# Shaping a minibinder for a PqqD family protein

The target is a PqqD family protein from Roseobacteraceae.

Target sequence: MTLFQIKPNVVDTDIGGDRALLDLDQNTYFTLNPTAATIWAALETPQSVNGLIEAVIEKFDINPEQCRPDIEHMLQDMLDAHIVEQVNG

Starting minibinder: QPKEKPPFNFSYLRIIKVPFKDDPSLREIAEDLKKLAKEVAENNPDNAAEKLQEFLKKVDKYLEGLPDEVKKHILALLKALFLKFYAKVKNDNQ

Predicted structure:
Amino acid sequence: MTLFQIKPNVVDTDIGGDRALLDLDQNTYFTLNPTAATIWAALETPQSVNGLIEAVIEKFDINPEQCRPDIEHMLQDMLDAHIVEQVNG
Amino acid sequence: QPKEKPPFNFSYLRIIKVPFKDDPSLREIAEDLKKLAKEVAENNPDNAAEKLQEFLKKVDKYLEGLPDEVKKHILALLKALFLKFYAKVKNDNQ
């Protein structure tokens, strides 16, 4: 089972429902909308894609089949931005 | 009565890359902030707010040229980071 988590070099804070991120190693600023922020908060501990789906459907009116492609795409964006990393699980 | 869930708002990660020069880098700023938090928490806690404000004012000048919204969020992030370091020093010194 593949797990993912926030990289330790990223600091974040709430900005009125969105989330602001600062990557101290890449000197880069990011923002996340509320949906991405929910995924980000879940990634504070190691999570699978199914774990992320569970976090999203708990907070939002959507079923797993509807949100899985968007969650996977968003997770890949976070991996590509080097703010999330895969862990050996 | 349980609250209704809000609708799913489909949106992608928005990335605004903020180019910082490496003099000082964000890592260097964060390390200086950590040192400040330790010094203030151990030696001069009554002045914590004043010392943080002085530090953030210097960083604000470094952020010249960025959109005001971005500057405000970066300073808020640094303030949150200071409070985290400060609280950790107080807990470790119990």

All structures and binding effects described here come from computation, not from experiment.

## The binder's strand

Problem 1. What does Lys17Gln, in the binder's strand, do to the starting design?

Solution. Predicted affinity is higher, and this design becomes the current lead. Lys17 has no lasting contact with the target, whereas Gln17 hydrogen-bonds to the target's Thr28 and the backbone of Gln26 and Asn27. Its amide, which can both donate and accept hydrogen bonds, probably suits this polar turn.

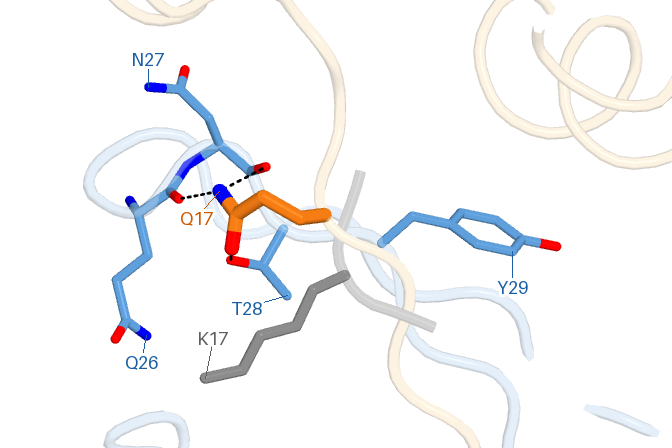
Lys17Gln near target Gln26, Asn27, Thr28 and Tyr29, with the old side chain gray, the new one orange and target residues blue. Only one of the repeated predictions is pictured each time, with dashes for its possible hydrogen bonds; only those that persist from model to model count as bonds in the text.

Problem 2. How does the current lead respond to Arg14Phe in the same strand?

Solution. Computed binding goes down, so the swap is dropped. Arg14 pairs backbone to backbone with the target's Thr31, while Phe14 only grazes Phe30 and Thr31. The binder's Lys3 also loses its contacts. Looser strand pairing may be the cost in this design.

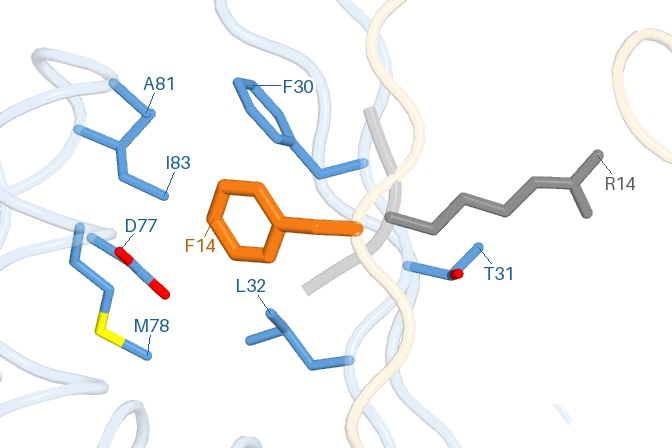
Arg14Phe with target Phe30, Thr31, Leu32 and Met78 among the residues drawn.

Problem 3. What follows from Ile16Thr, further along the strand?

Solution. The variant is predicted to bind more weakly and is set aside. Ile16 lies against the target's Tyr29 and pairs with its backbone, but Thr16 hardly reaches it. The binder's Gln17 loses its bonds to the target backbone too. A smaller, polar side chain probably covers the aromatic ring less well.

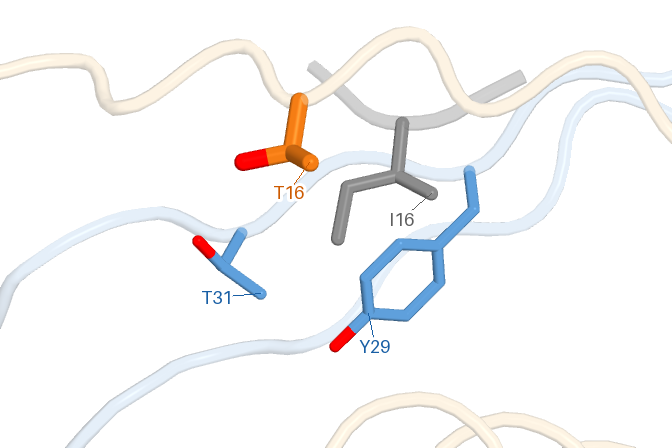
Ile16Thr beside target Tyr29 and Thr31.

## The first helix, the strand and the N-terminal loop

Problem 4. What is the effect of Leu26Asn in the binder's first helix?

Solution. Predicted affinity is much lower, and Leu26 stays. Both side chains touch the target's Leu22, Leu24 and Asn27, and Asn26 even adds a hydrogen bond to the backbone of Asp23. Placing an amide against leucines probably costs more, in lost water and hydrophobic burial, than that bond repays.

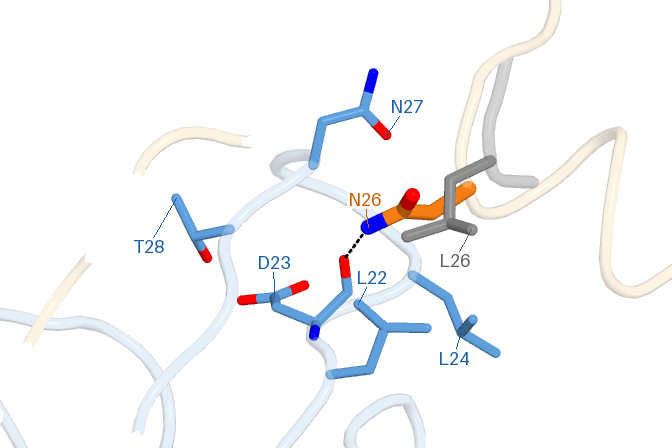
Leu26Asn among target Leu22, Asp23, Leu24, Asn27 and Thr28.

Problem 5. How do the strand swaps Arg14Lys, Ile16Leu and Gln17Asn fare together?

Solution. The modelled interface deteriorates, and none is kept. Lys14 loses the backbone pairing with the target's Thr31, while Leu16 preserves the contacts with Tyr29. Asn17 rests on the target's Thr28 without glutamine's hydrogen bonds, perhaps because it is too short. This round cannot apportion the blame.

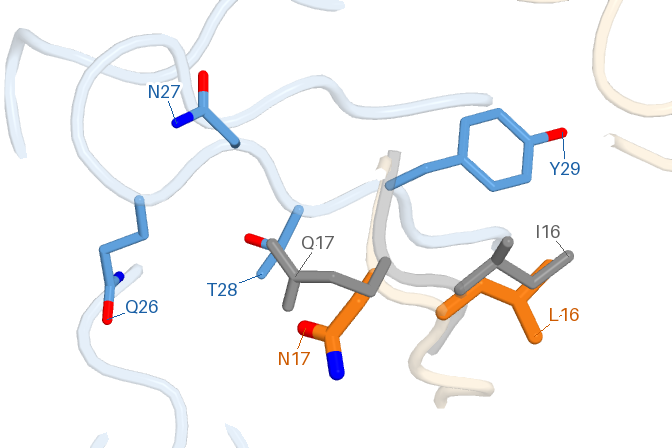
Gln17Asn and Ile16Leu near target Gln26, Asn27, Thr28 and Tyr29.

Problem 6. What comes of Lys3Phe and Glu4Leu in the binder's N-terminal loop, with Leu13Pro in its strand?

Solution. The result is expected to be a weaker binder, so the current lead stands. Lys3 and Glu4 hold the target's stretch from Ile57 to Asp61, and their replacements make no stable contact. Pro13 gives up leucine's packing against the target's Phe30, Leu32, Met74 and Asp77, and the binder shifts position. Proline lacks a backbone NH and often disrupts strands, but any of these swaps could contribute.

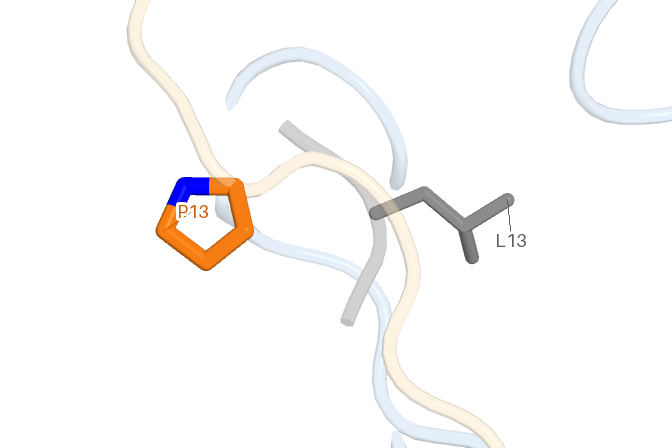
Leu13Pro, with the old binder overlaid on the new pose and no target residue near enough to draw.

Problem 7. Where does Asn9Val, in the same loop, leave the design?

Solution. Computed binding goes down, and Asn9 remains. Either residue bonds to the target's Asn33 through its backbone, so the local contact does not explain the result. Contacts do slip elsewhere, including the bond from the binder's Ser11 to the target's Asp70.

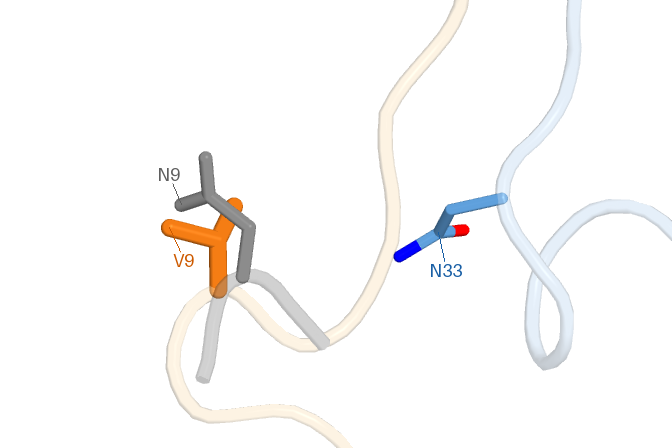
Asn9Val beside target Asn33.

## The third helix and the strand

Problem 8. What happens when Arg14Phe and Ile15Met in the strand join Leu77Val in the binder's third helix?

Solution. The modelled interface improves, and all three swaps enter the current lead. This time Phe14 keeps the backbone pairing with the target's Thr31, and Met15 reaches Thr28 as well as Phe30. Val77 sits on the target's Val11, Asp12, Thr13, Ala20 and Leu22, as leucine does, but leaves Tyr29. The binder's Leu78 now meets the target's Leu22. The helix may be seating better, though this round alone credits no single swap.

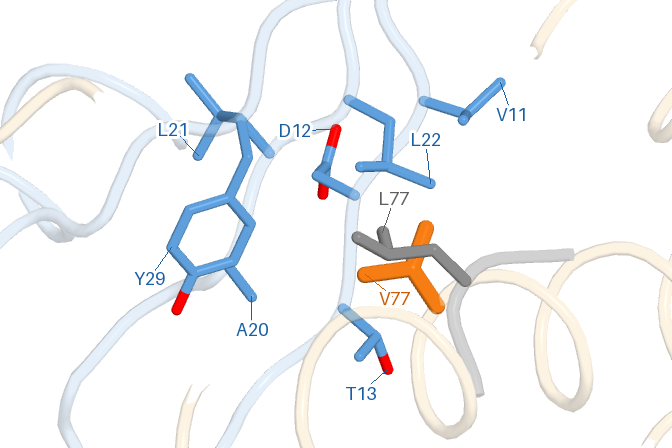
Leu77Val facing target Val11, Asp12, Thr13, Ala20, Leu21, Leu22 and Tyr29.

Problem 9. Does Ile74Leu, a turn earlier in that helix, change anything?

Solution. Predicted affinity falls steeply, so Ile74 is retained. Both isomers touch the target's Leu22 and Tyr29, and the contacts offer no explanation. One possibility is that the site needs isoleucine's shape, with its branch close to the backbone.

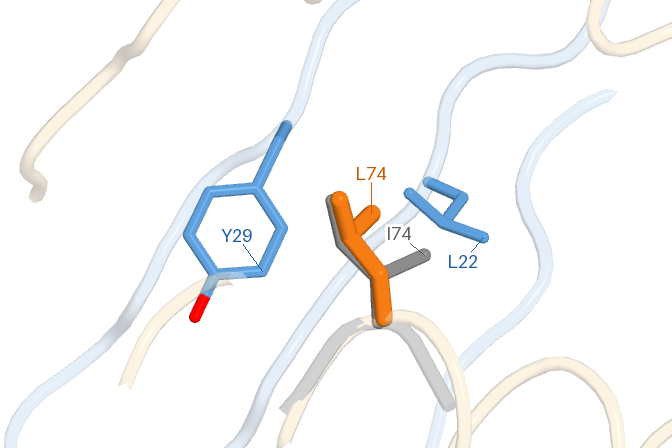
Ile74Leu against target Leu22 and Tyr29.

Problem 10. What does Val77Leu do on its own in the third helix?

Solution. This design is predicted to bind far more weakly, and Val77 stays. Leucine reaches further, adding the target's Leu21 and Tyr29, yet the binder's Leu78 loses touch with Leu22. The larger side chain plausibly props the helix away from the target's sheet. Because it undoes only one swap from round 8, this round shows that valine matters in the current lead.

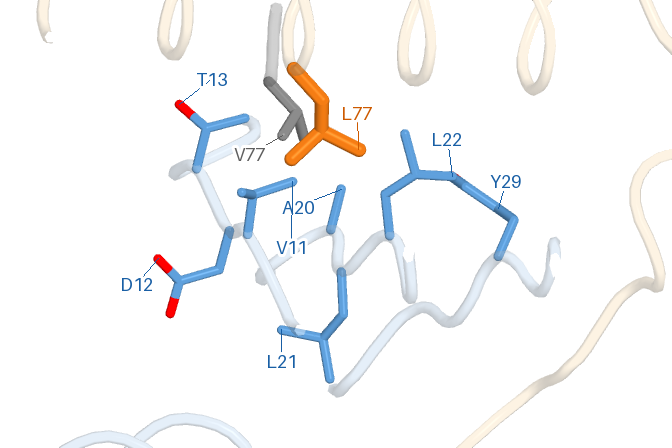
Val77Leu with target Val11, Asp12, Thr13, Ala20, Leu21, Leu22 and Tyr29.

## The first helix beside the target's Leu22

Problem 11. How does the binder fare with Leu26Thr in its first helix?

Solution. Computed binding goes down, and the swap is discarded. Thr26 keeps the target's Leu22 and Asn27, touches Leu24 and adds a hydrogen bond to Asn27. However, the binder's Ile74 loses contact with Leu22, suggesting that leucine's bulk supports a shared hydrophobic cluster.

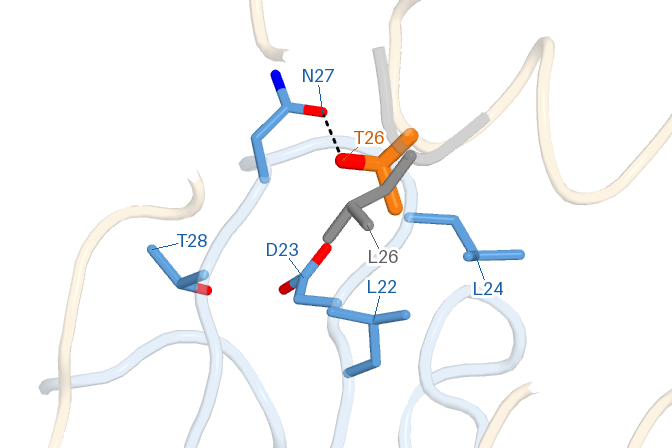
Leu26Thr near target Leu22, Asp23, Leu24, Asn27 and Thr28.

Problem 12. And with Leu26Ser at the same position?

Solution. Predicted affinity is lower, leaving the current lead unchanged. Ser26 also adds a bond to the target's Asn27, but it no longer reaches Leu22, and neither do the binder's Ile74, Val77 and Leu78. Asparagine, threonine and serine each gain a hydrogen bond here and each fall short, which points to a need for a sizeable nonpolar side chain.

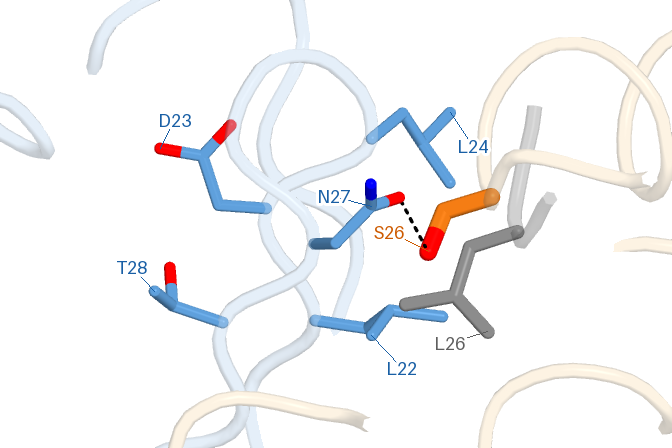
Leu26Ser with target Leu22, Asp23, Leu24, Asn27 and Thr28.

## Across the strand, loop and third helix

Problem 13. What is the effect of Phe14Arg in the binder's strand?

Solution. Computed binding is about the same, and the current lead keeps Phe14. Arg14 loses the backbone pairing with the target's Thr31 and only brushes that stretch, while the binder's Met15 gains contact with the target's Ala81. Taken with round 2, this suggests that position 14 depends on its surroundings and that phenylalanine does not drive the gain in round 8.

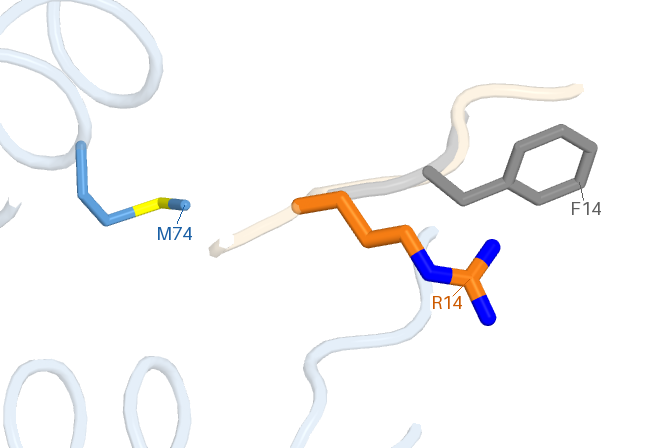
Phe14Arg near target Met74, with the old binder overlaid on the new pose.

Problem 14. What results from Phe10Met in the binder's loop, with Leu13Asn and Ile16Leu in its strand?

Solution. Predicted affinity hardly moves, and the swaps are not adopted. Met10 trades the target's Ile62 and Cys67 for Ala36, Ile39, Ile71 and Met74, and loses phenylalanine's backbone bonds to Asn33 and Thr35. Asn13 exchanges hydrophobic packing for backbone pairing with the target's Thr31, while Leu16 keeps only faint contact around Tyr29. Gains and losses may cancel.

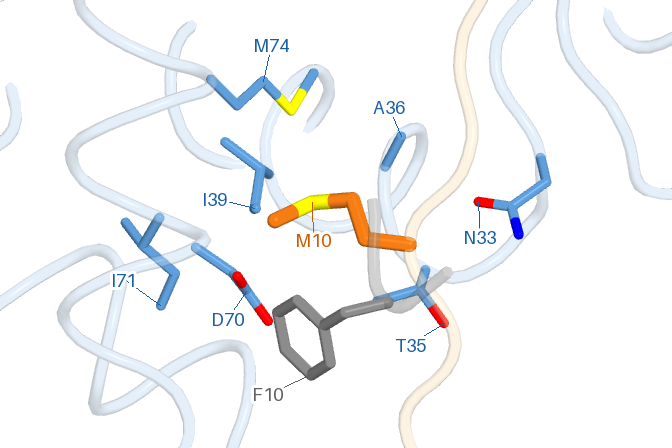
Phe10Met among target Asn33, Thr35, Ala36, Ile39, Asp70, Ile71 and Met74.

Problem 15. How does Leu78Phe in the binder's third helix turn out?

Solution. The design is expected to be a stronger binder and becomes the current lead. Both residues lie against the target's Leu22, so no new partner accounts for the gain. The broader ring may cover that leucine more fully.

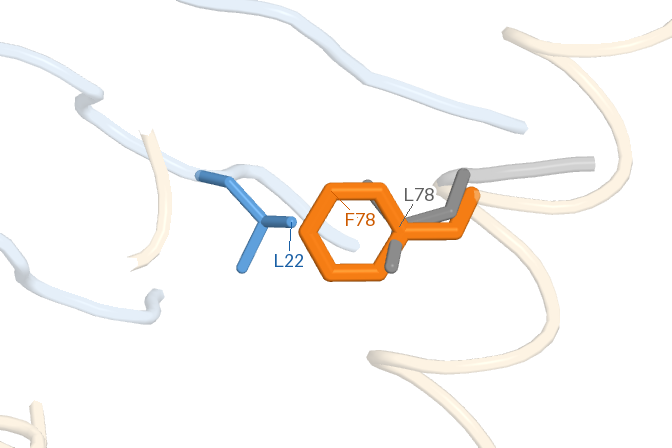
Leu78Phe beside target Leu22.

Problem 16. What do Pro7Ile in the binder's loop and Ile74Phe and Phe78Tyr in its third helix do together?

Solution. The modelled interface deteriorates sharply, and all three are dropped. Pro7 rests on the target's Thr35, whereas Ile7 makes backbone bonds to Asn33 and Thr35, and the binder's Glu4 loses Lys59 and Phe60 on the target. Phe74 and Tyr78 keep their predecessors' partners. Crowding around the target's Leu22 would fit the sensitivity of position 74 in round 9, but no swap is isolated.

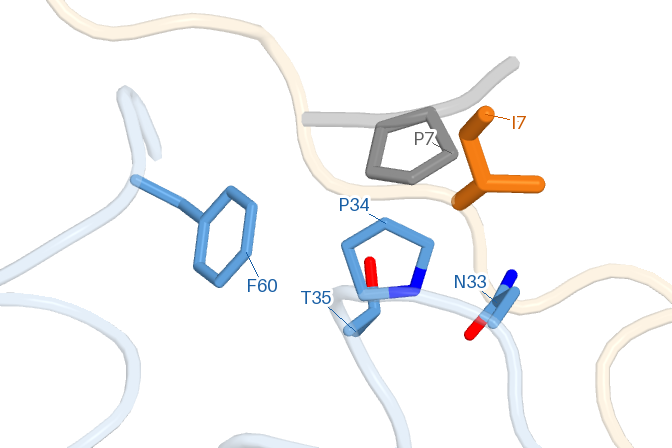
Pro7Ile near target Asn33, Pro34, Thr35 and Phe60.

## What the target wants

The best design comes from round 15 and carries Arg14Phe, Ile15Met, Lys17Gln, Leu77Val and Leu78Phe. It is predicted to bind far more tightly than the starting design, with a confidently modelled interface.

Final minibinder: QPKEKPPFNFSYLFMIQVPFKDDPSLREIAEDLKKLAKEVAENNPDNAAEKLQEFLKKVDKYLEGLPDEVKKHILAVFKALFLKFYAKVKNDNQ

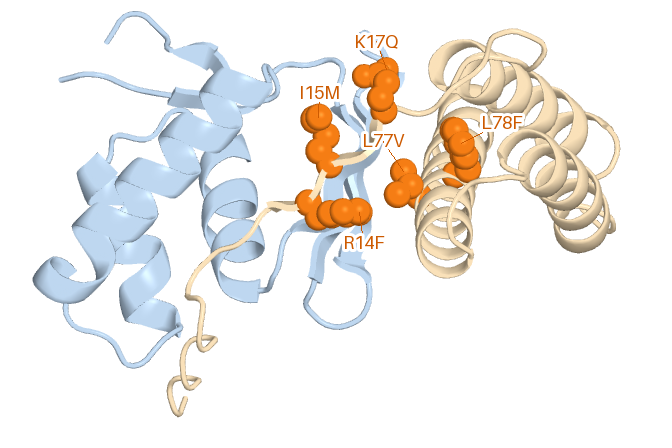
The final complex, with the target pale blue, the binder pale orange and side chains that differ from the start as orange spheres.

The predictions favor a closely fitted hydrophobic cluster around the target's Leu22 and the neighboring sheet. On the binder, that means leucine at 26, isoleucine at 74, compact valine at 77 and phenylalanine at 78.

They also favor a binder strand paired with the target from Asn27 to Asn33, with isoleucine at 16 beside the target's Tyr29 and glutamine at 17 reaching the backbone of Gln26 and Asn27. Position 14 has no consistent preference, and Met15 is never tested alone. In the binder's loop, Lys3 and Glu4 hold the target around Phe60, while Phe10 lies between its helices, though these positions change only in combined swaps.

The models argue against polar residues at binder position 26, leucine at 74 or 77, threonine at 16 and valine at 9. Around the target's Leu22, they favor nonpolar side chains of the right shape over extra hydrogen bonds or a longer reach.